# Designing a minibinder against Group-specific protein

The starting design is a 64-residue minibinder that rests its first helix against a helix of the target, Group-specific protein, and pairs its third strand with a target strand. All structures and binding outcomes here are computed predictions, not measurements.

Target sequence: MKDIMKKVDLTDAKSSNLVALIYSNEVILVEDAFCPNEIKLKFNEIAILSAIKTAHIAKVSIRKELEALFHDTGVILVKQNVDYGSSQSITMHFEQFKKLQDEIEHLNKSM

Starting design: MVRVSVLDKEGRIIKRYEIPYESAESTYKLIKKGIAEKGRTRERAKKEGVKNPEYQFMLQVEIN

In silico complex, binder last:
Amino acid sequence: MKDIMKKVDLTDAKSSNLVALIYSNEVILVEDAFCPNEIKLKFNEIAILSAIKTAHIAKVSIRKELEALFHDTGVILVKQNVDYGSSQSITMHFEQFKKLQDEIEHLNKSM
Amino acid sequence: MVRVSVLDKEGRIIKRYEIPYESAESTYKLIKKGIAEKGRTRERAKKEGVKNPEYQFMLQVEIN
Repeated sequence: MKDIMKKVDLTDAKSSNLVALIYSNEVILVEDAFCPNEIKLKFNEIAILSAIKTAHIAKVSIRKELEALFHDTGVILVKQNVDYGSSQSITMHFEQFKKLQDEIEHLNKSM
Repeated sequence: MVRVSVLDKEGRIIKRYEIPYESAESTYKLIKKGIAEKGRTRERAKKEGVKNPEYQFMLQVEIN
């Protein structure tokens, strides 16, 4: 079982439950409103998405089942769930994404 | 393989760059090259009178 290095609350103060579980080499994003969503991102994937956020409109095919869609205010991660024929998405405003990047950077400096 | 493309709104490839995946640094360089090309494409379109040139082009990044 992997050990969680840090749990980061990306939720705004009032309404949504978005948490980043940071491991040694990856992050699991968990949004738990009515239907839990889990999306895994490797550190290099987060760094690549960070480089793109300034591009205004972009589509990143991260993996076969995972895309990132960039808009004016944030990024939408869309995961296809082949077993159920459904899709899950997690939306992050750029402010939330920056908080995640900062936390990963701090952890990398501590190691 | 990393591939970075500038597309128009019909999905047509205006410019495409491609390198083997070797490192995060080389991937970042390619992405920045694509972003710069998207900017040049937008400016050409603006000079030609295209409406809302910021929304006429998309950067596509494919990582395998």

On the binder's helix, Tyr28 lies against target Ala47 and Ile48, Ile31 meets target Ile48 and Ile52, and Lys38 hydrogen-bonds to the backbone of target Ala55. On its strand, Leu59 and Val61 form backbone hydrogen bonds with target Ile57, Lys59 and Ser61, while Met58 and Ile63 add packing. Tyr55, in a loop, hydrogen-bonds to target Asp72.

Each trial is compared with the parent sequence, the best design up to that point. Residues belong to the binder unless marked as the target's.

## Trial 1

Problem: What does Ile31Thr/Val61Pro do to the starting design?

Solution: It ranks worse, and no reliable pose emerges. In the parent, both residues touch target Ile52, and Val61 pairs with the target strand. Threonine adds polarity and proline lacks the amide hydrogen used in strand pairing, so either could be responsible.

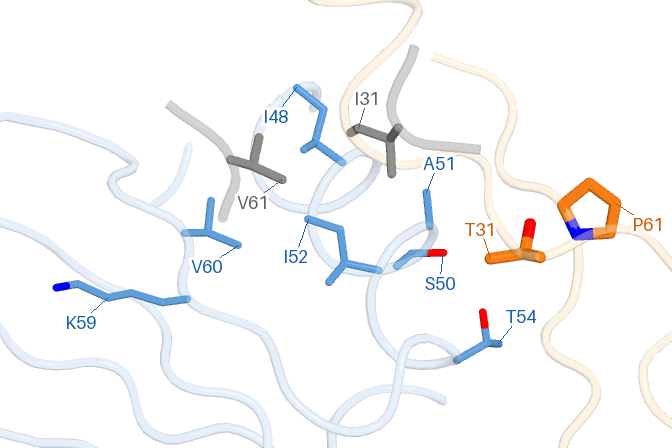
Val61Pro and Ile31Thr laid onto the parent's pose near target Ile48, Ile52 and Val60, with old side chains gray, new ones orange and target residues blue. Throughout, dashed lines are the polar contacts of just the one model drawn; the description keeps to bonds found in a majority of the models.

## Trial 2

Problem: How does Tyr28Met/Met58Asp fare?

Solution: Predicted binding is weaker, with no dependable placement. Methionine replaces the ring lying on target Ala47 and Ile48, while aspartate puts a short, charged group where Met58 covers target Ile57, Ala58 and Lys59. Lost nonpolar packing is a plausible cause.

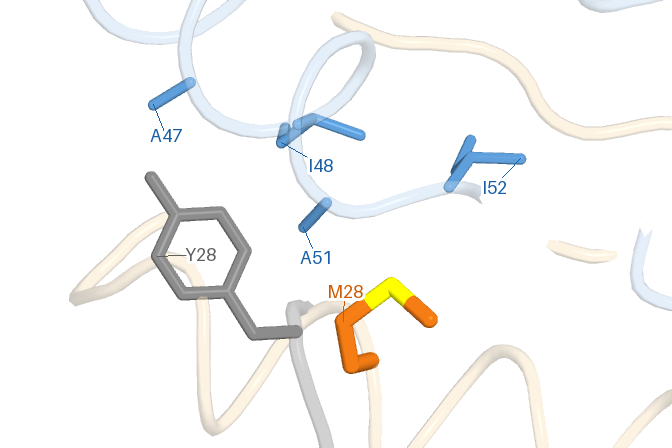
Tyr28Met beside target Ala47, Ile48, Ala51 and Ile52.

## Trial 3

Problem: What follows from Tyr28Ile/Gly39Arg?

Solution: Predicted binding is much stronger, and this becomes the parent sequence. Ile28 keeps the contacts with target Ala47 and Ile48 and adds target Ala51, while Ala24 now reaches target Ile48. A compact, branched side chain may let the helices fit more closely. Position 39 has no stable target contact before or after, though its contribution cannot be separated.

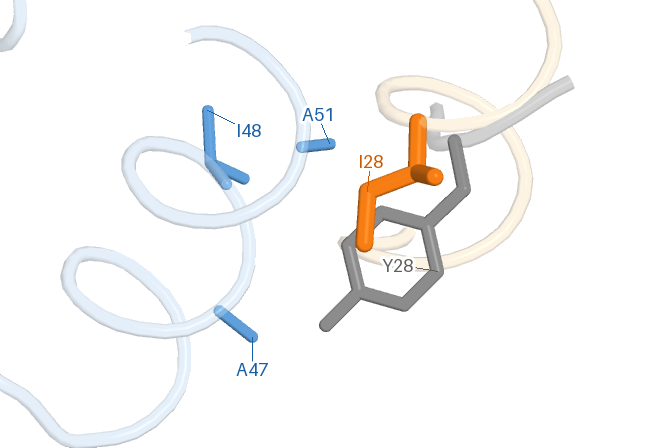
Tyr28Ile with target Ala47, Ile48 and Ala51.

## Trial 4

Problem: Where does Tyr55Phe/Val61Ser rank?

Solution: It ranks far worse. The binder sits differently, and neither new residue holds a target contact. Phenylalanine lacks the hydroxyl for bonding to target Asp72, and serine gives up valine's nonpolar contact with target Ile52 and Val60. Either loss could unsettle the pose.

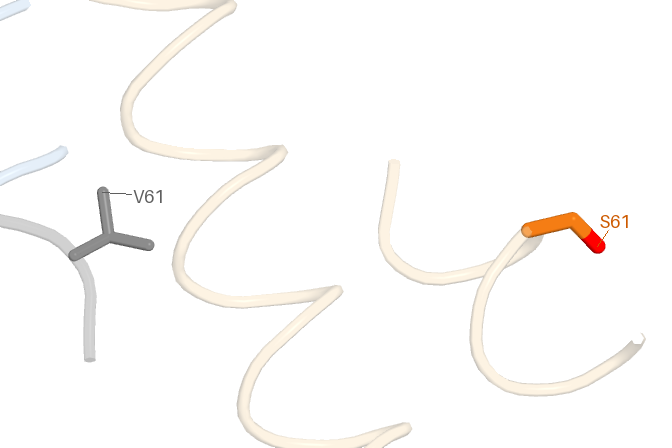
Val61Ser, with the parent binder laid onto the variant's pose.

## Trial 5

Problem: What is the effect of Ala24Pro/Tyr55Arg?

Solution: The pair is predicted to be harmless but no gain, so the parent stays. Pro24 touches target Asn44 but loses alanine's contact with target Ile48. Arg55 exchanges tyrosine's packing and hydrogen bond for a salt bridge to target Asp72. The changes may each be neutral, or may cancel.

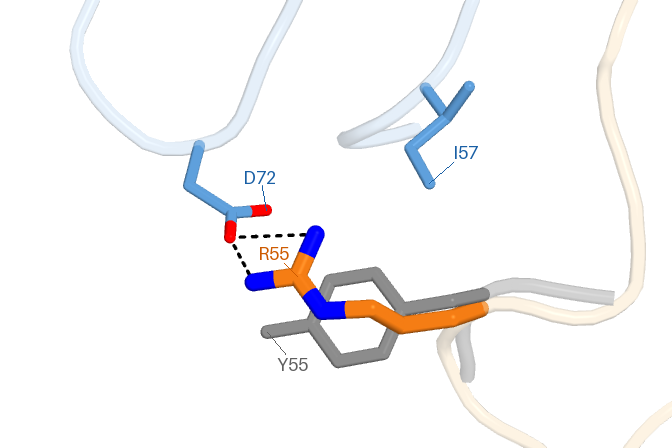
Tyr55Arg with target Ile57 and Asp72.

## Trial 6

Problem: How does Tyr55Arg/Gln60Glu compare with the parent?

Solution: Predicted affinity is far lower, and the pose is uncertain. Since Arg55 is tolerated in trial 5, suspicion falls on Glu60 in the strand. Yet Gln60 only grazes target Lys59, which might be expected to welcome an acid, so the contacts do not explain the result.

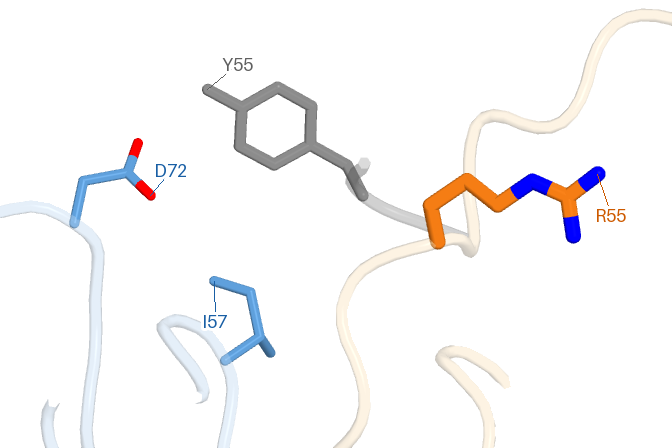
Tyr55Arg laid onto the parent's pose, near target Ile57 and Asp72.

## Trial 7

Problem: Does Ile31Lys/Glu62Asp alter predicted binding?

Solution: It is predicted to impair binding severely, leaving no convincing pose. Ile31 lies against target Ala51 and Ile52, where burying lysine's charge would probably be costly. Glu62 only brushes target Ser61, but aspartate is less suited to strands and may contribute.

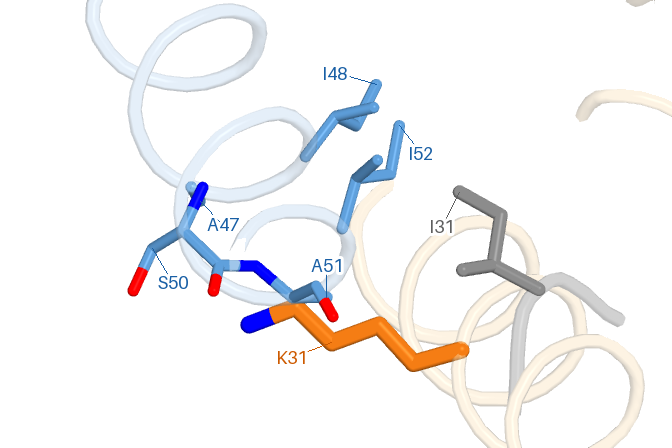
Ile31Lys laid onto the parent's pose, near target Ile48, Ala51 and Ile52.

## Trial 8

Problem: What comes of Ala24Met/Ile35Glu/Leu59Glu?

Solution: The variant ranks far worse and cannot be placed reliably. In the parent, Ile35 and Leu59 both touch target Ala55, and Leu59 also meets target Ala58. These alanines offer glutamate no countercharge, a likely penalty. Methionine also adds bulk where Ala24 meets target Asn44 and Ile48.

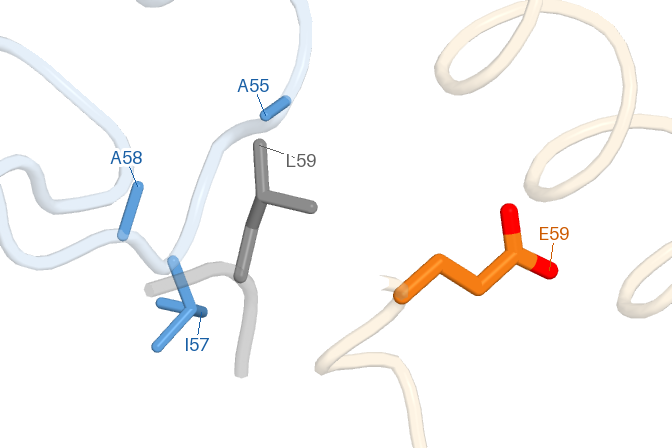
Leu59Glu laid onto the parent's pose, near target Ala55, Ile57 and Ala58.

## Trial 9

Problem: How does Ile31Leu/Phe57Glu/Met58Leu perform?

Solution: Predicted binding is much weaker, with no settled pose. The leucines keep the nonpolar character but alter the shapes facing target Ala51 and Ile52 on the helix and target Ile57 to Lys59 on the strand. Glutamate adds charge where Phe57 skims target Ile57. Any of the three could matter.

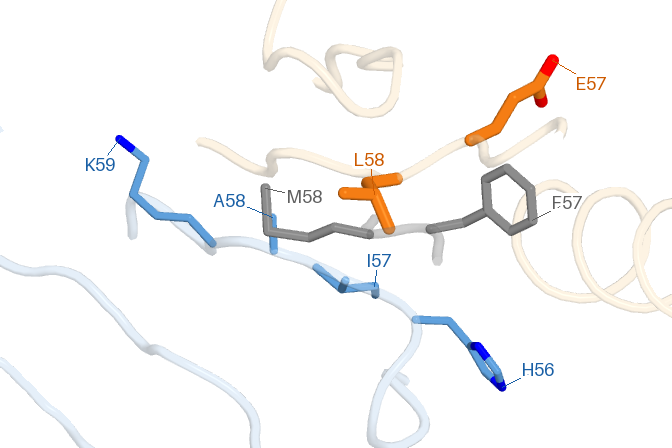
Met58Leu and Phe57Glu with target His56, Ile57, Ala58 and Lys59.

## Trial 10

Problem: What happens with Ala24Val/Lys38Met?

Solution: Predicted affinity is about the same, and the parent is retained. Val24 keeps only the contact with target Asn44. Met38 rests against target Ala55, whose backbone now hydrogen-bonds to Arg42 instead of Lys38, while Ile35 loses its contact there. The lysine thus appears replaceable.

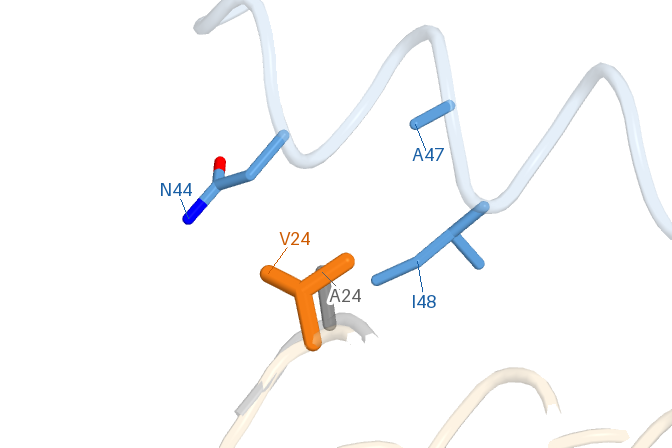
Ala24Val beside target Asn44, Ala47 and Ile48.

## Trial 11

Problem: Is Phe57Leu/Ile63Val helpful, harmless or harmful?

Solution: It is predicted to be very harmful, and no trustworthy pose results. Ile63 touches target Ile48 and Ile62 and pairs with the backbone of target Ser61, so the shorter valine may leave a gap. Phe57 has little target contact, but its replacement could also count.

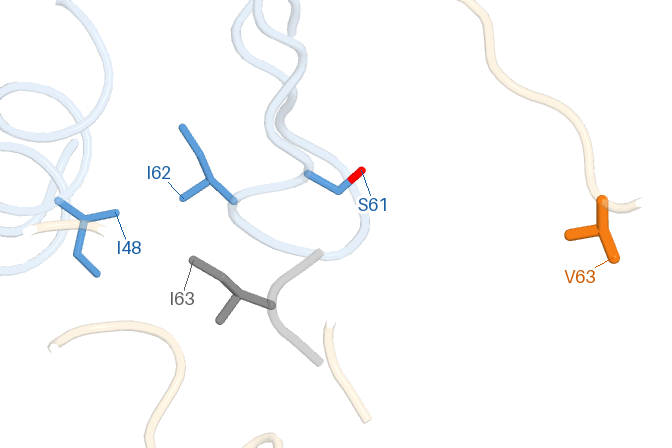
Ile63Val laid onto the parent's pose, near target Ile48, Ser61 and Ile62.

## Trial 12

Problem: What does Ile35Val/Phe57Leu do?

Solution: It ranks far worse, with its placement unresolved. Valine shortens a helix side chain that touches target Ala55. Phe57Leu is shared with trial 11, suggesting that the ring matters despite hardly meeting target Ile57, perhaps by supporting the binder's fold. Neither trial isolates it.

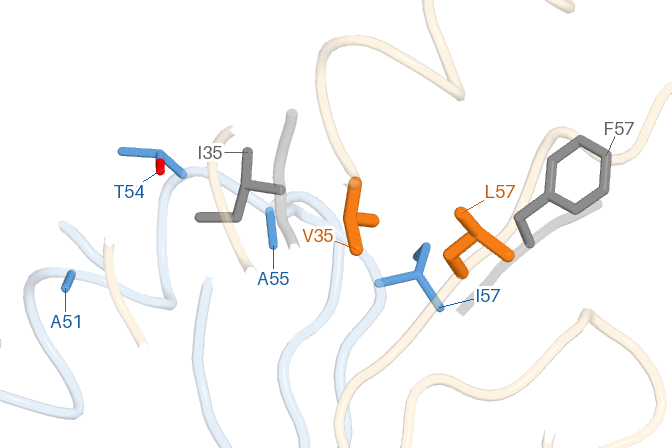
Ile35Val and Phe57Leu laid onto the parent's pose, near target Ala51, Ala55 and Ile57.

## Trial 13

Problem: How does Phe57Met/Glu62Lys/Ile63Glu rank?

Solution: Predicted affinity is much lower. The pose shifts, and none of these strand positions keeps a stable target contact. Glutamate seems a poor substitute for Ile63 against nonpolar target Ile48 and Ile62, although the lost ring at 57 and reversed charge at 62 may share the blame.

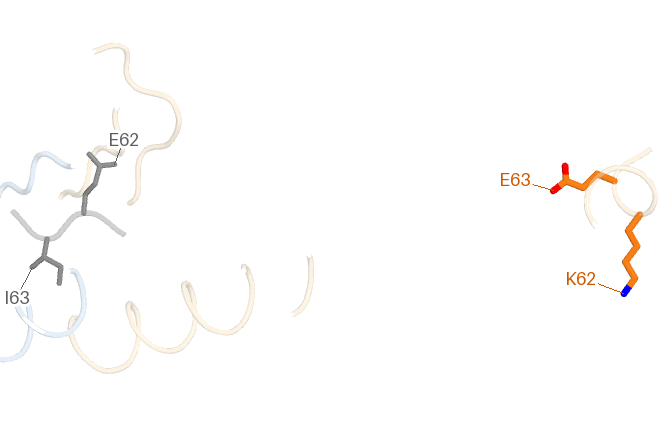
Ile63Glu and Glu62Lys, with the parent binder laid onto the variant's pose.

## Trial 14

Problem: What results from Ile31Val/Lys38Leu/Tyr55Arg?

Solution: The set is predicted to improve binding and becomes the parent sequence. Val31 preserves the contacts with target Ala51 and Ile52. Leu38 lies against target Ala55, and Arg42 takes over lysine's hydrogen bond to that backbone. Arg55 still touches target Ile57 and replaces tyrosine's hydrogen bond to target Asp72 with a salt bridge.

Ile35 loses contact with target Ala55, and Leu59 with target Ala58. The new packing and charge pairing may outweigh those losses, but no single change can take the credit.

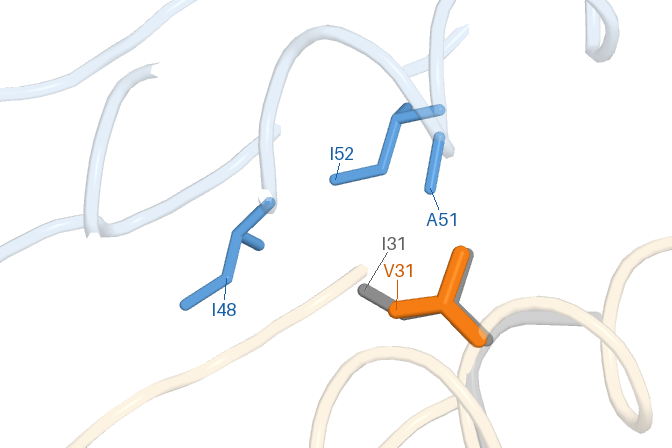
Ile31Val with target Ile48, Ala51 and Ile52.

## Trial 15

Problem: How does Leu38Glu/Arg55Gln fare?

Solution: Predicted binding is weaker. Glu38 trades packing against target Ala55 for a hydrogen bond to target His56, while neutral Gln55 loses the salt bridge and only grazes target Ile57. Val31 and Arg42 also lose their hold on the target helix. The new bond apparently cannot compensate.

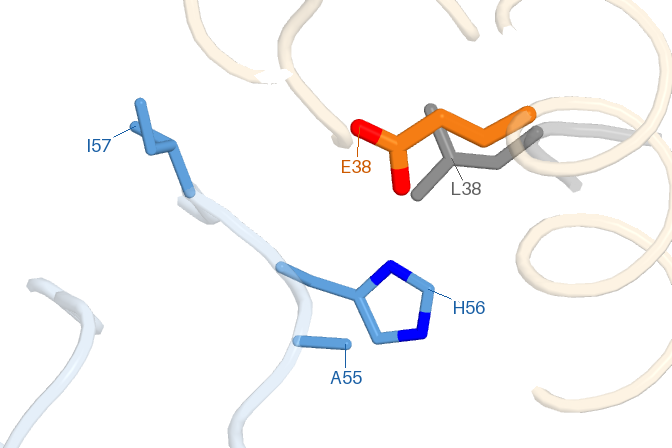
Leu38Glu with target Ala55, His56 and Ile57.

## Trial 16

Problem: What is the effect of Val31Ile/Val50Ile?

Solution: The variant ranks about level with the parent, which stays. Either side chain at 31 reaches target Ala51 and Ile52, suggesting room for the extra carbon. Loop position 50 has no lasting target contact in either form.

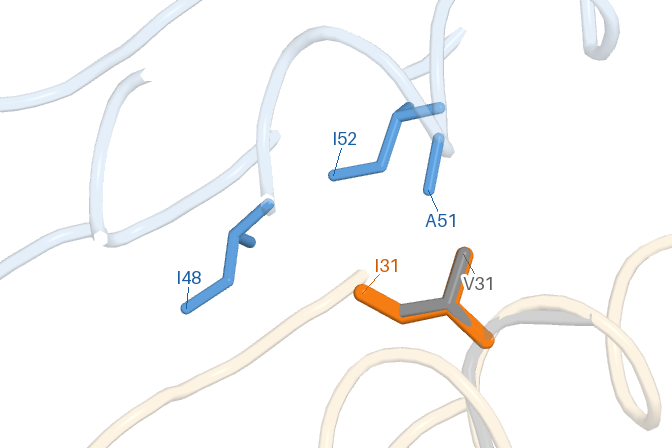
Val31Ile beside target Ile48, Ala51 and Ile52.

## Trial 17

Problem: Where does Ala24Met/Leu59Val/Glu62Asp stand?

Solution: It ranks far worse. Val59 keeps its backbone bonds but no longer reaches target Ala55. Leu38 loses that contact too, and Val61 parts from target Ile52. Met24 swaps target Ile48 for target Ala47, and Asp62 gains a hydrogen bond to target Ser61. Strand pairing seems insufficient without the surrounding packing.

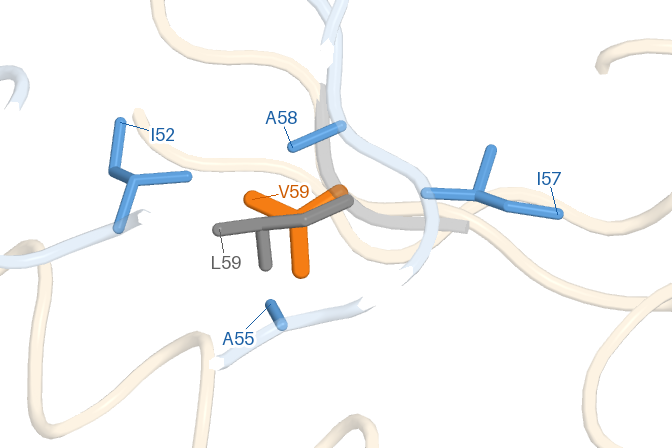
Leu59Val with target Ile52, Ala55, Ile57 and Ala58.

## Trial 18

Problem: What follows from Val31Tyr/Arg42Leu/Glu62Asn?

Solution: Predicted affinity is far lower. Tyr31 keeps target Ile52 but loses target Ala51, and Leu42 cannot make arginine's bond to target Ala55. Ala24, Ile28 and Leu38 also shed contacts, as though the bulky ring pushes the helices apart. Asn62 hydrogen-bonds to target Ser61 without rescuing the combination.

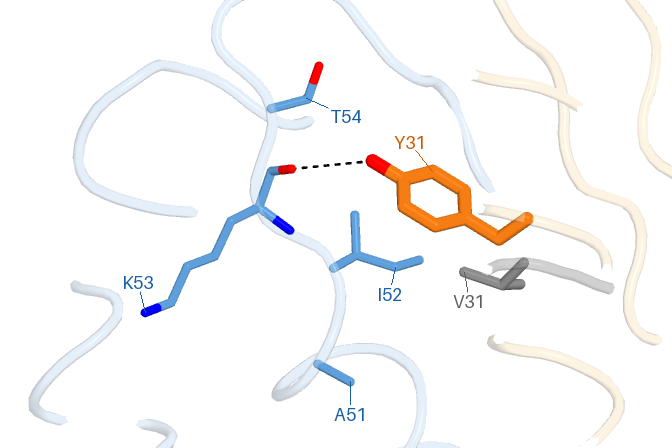
Val31Tyr with target Ala51, Ile52, Lys53 and Thr54.

## Trial 19

Problem: How does Val31Ile/Arg39Lys compare?

Solution: Predicted binding is essentially unchanged, and the parent is kept. Ile31 again matches valine's contacts with target Ala51 and Ile52. Lys39 loses arginine's glancing contact with target Thr54, which appears to matter little.

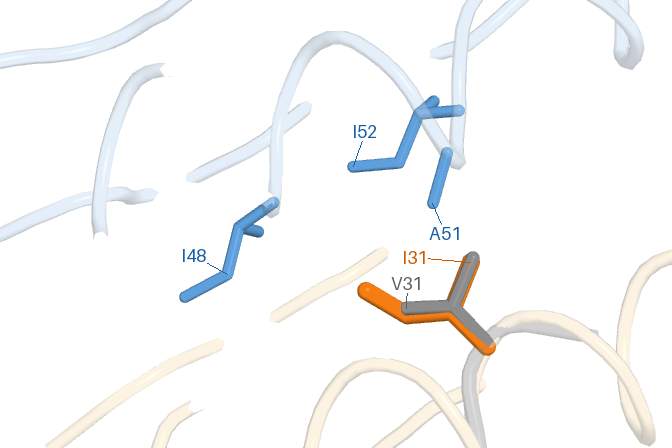
Val31Ile near target Ile48, Ala51 and Ile52.

## What this target wants from a binder

The best design comes from trial 14. It carries Tyr28Ile/Ile31Val/Lys38Leu/Gly39Arg/Tyr55Arg, ranks far better than the start and has a confidently predicted interface.

Final design: MVRVSVLDKEGRIIKRYEIPYESAESTIKLVKKGIAELRRTRERAKKEGVKNPERQFMLQVEIN

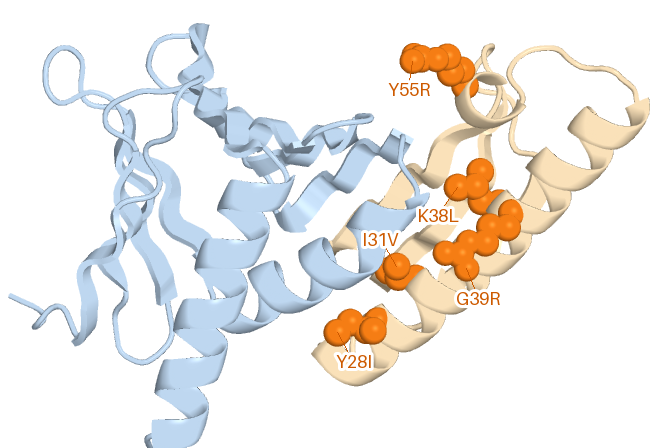
The whole final complex, with the target pale blue, the binder pale orange and side chains that differ from the start as orange spheres.

Along the binder's helix, the predictions favor compact nonpolar side chains facing target Ala47, Ile48, Ala51 and Ile52: isoleucine at 28 and valine or isoleucine at 31. Further along, they favor Leu38 against target Ala55, with Arg42 bonding to its backbone, and a loop arginine at 55 to pair with target Asp72.

On the strand, they favor intact backbone pairing together with the nonpolar side chains of Met58, Leu59, Val61 and Ile63. Phe57, Gln60 and Glu62 are worth keeping despite their scant contacts, since every variant altering them ranks far worse.

Because the changes come in groups, these preferences are inferences. The predictions argue against charge or a large ring at 31, proline or serine at 61, shorter side chains at 59 and 63, and acidic residues in place of the nonpolar ones that carry the interface.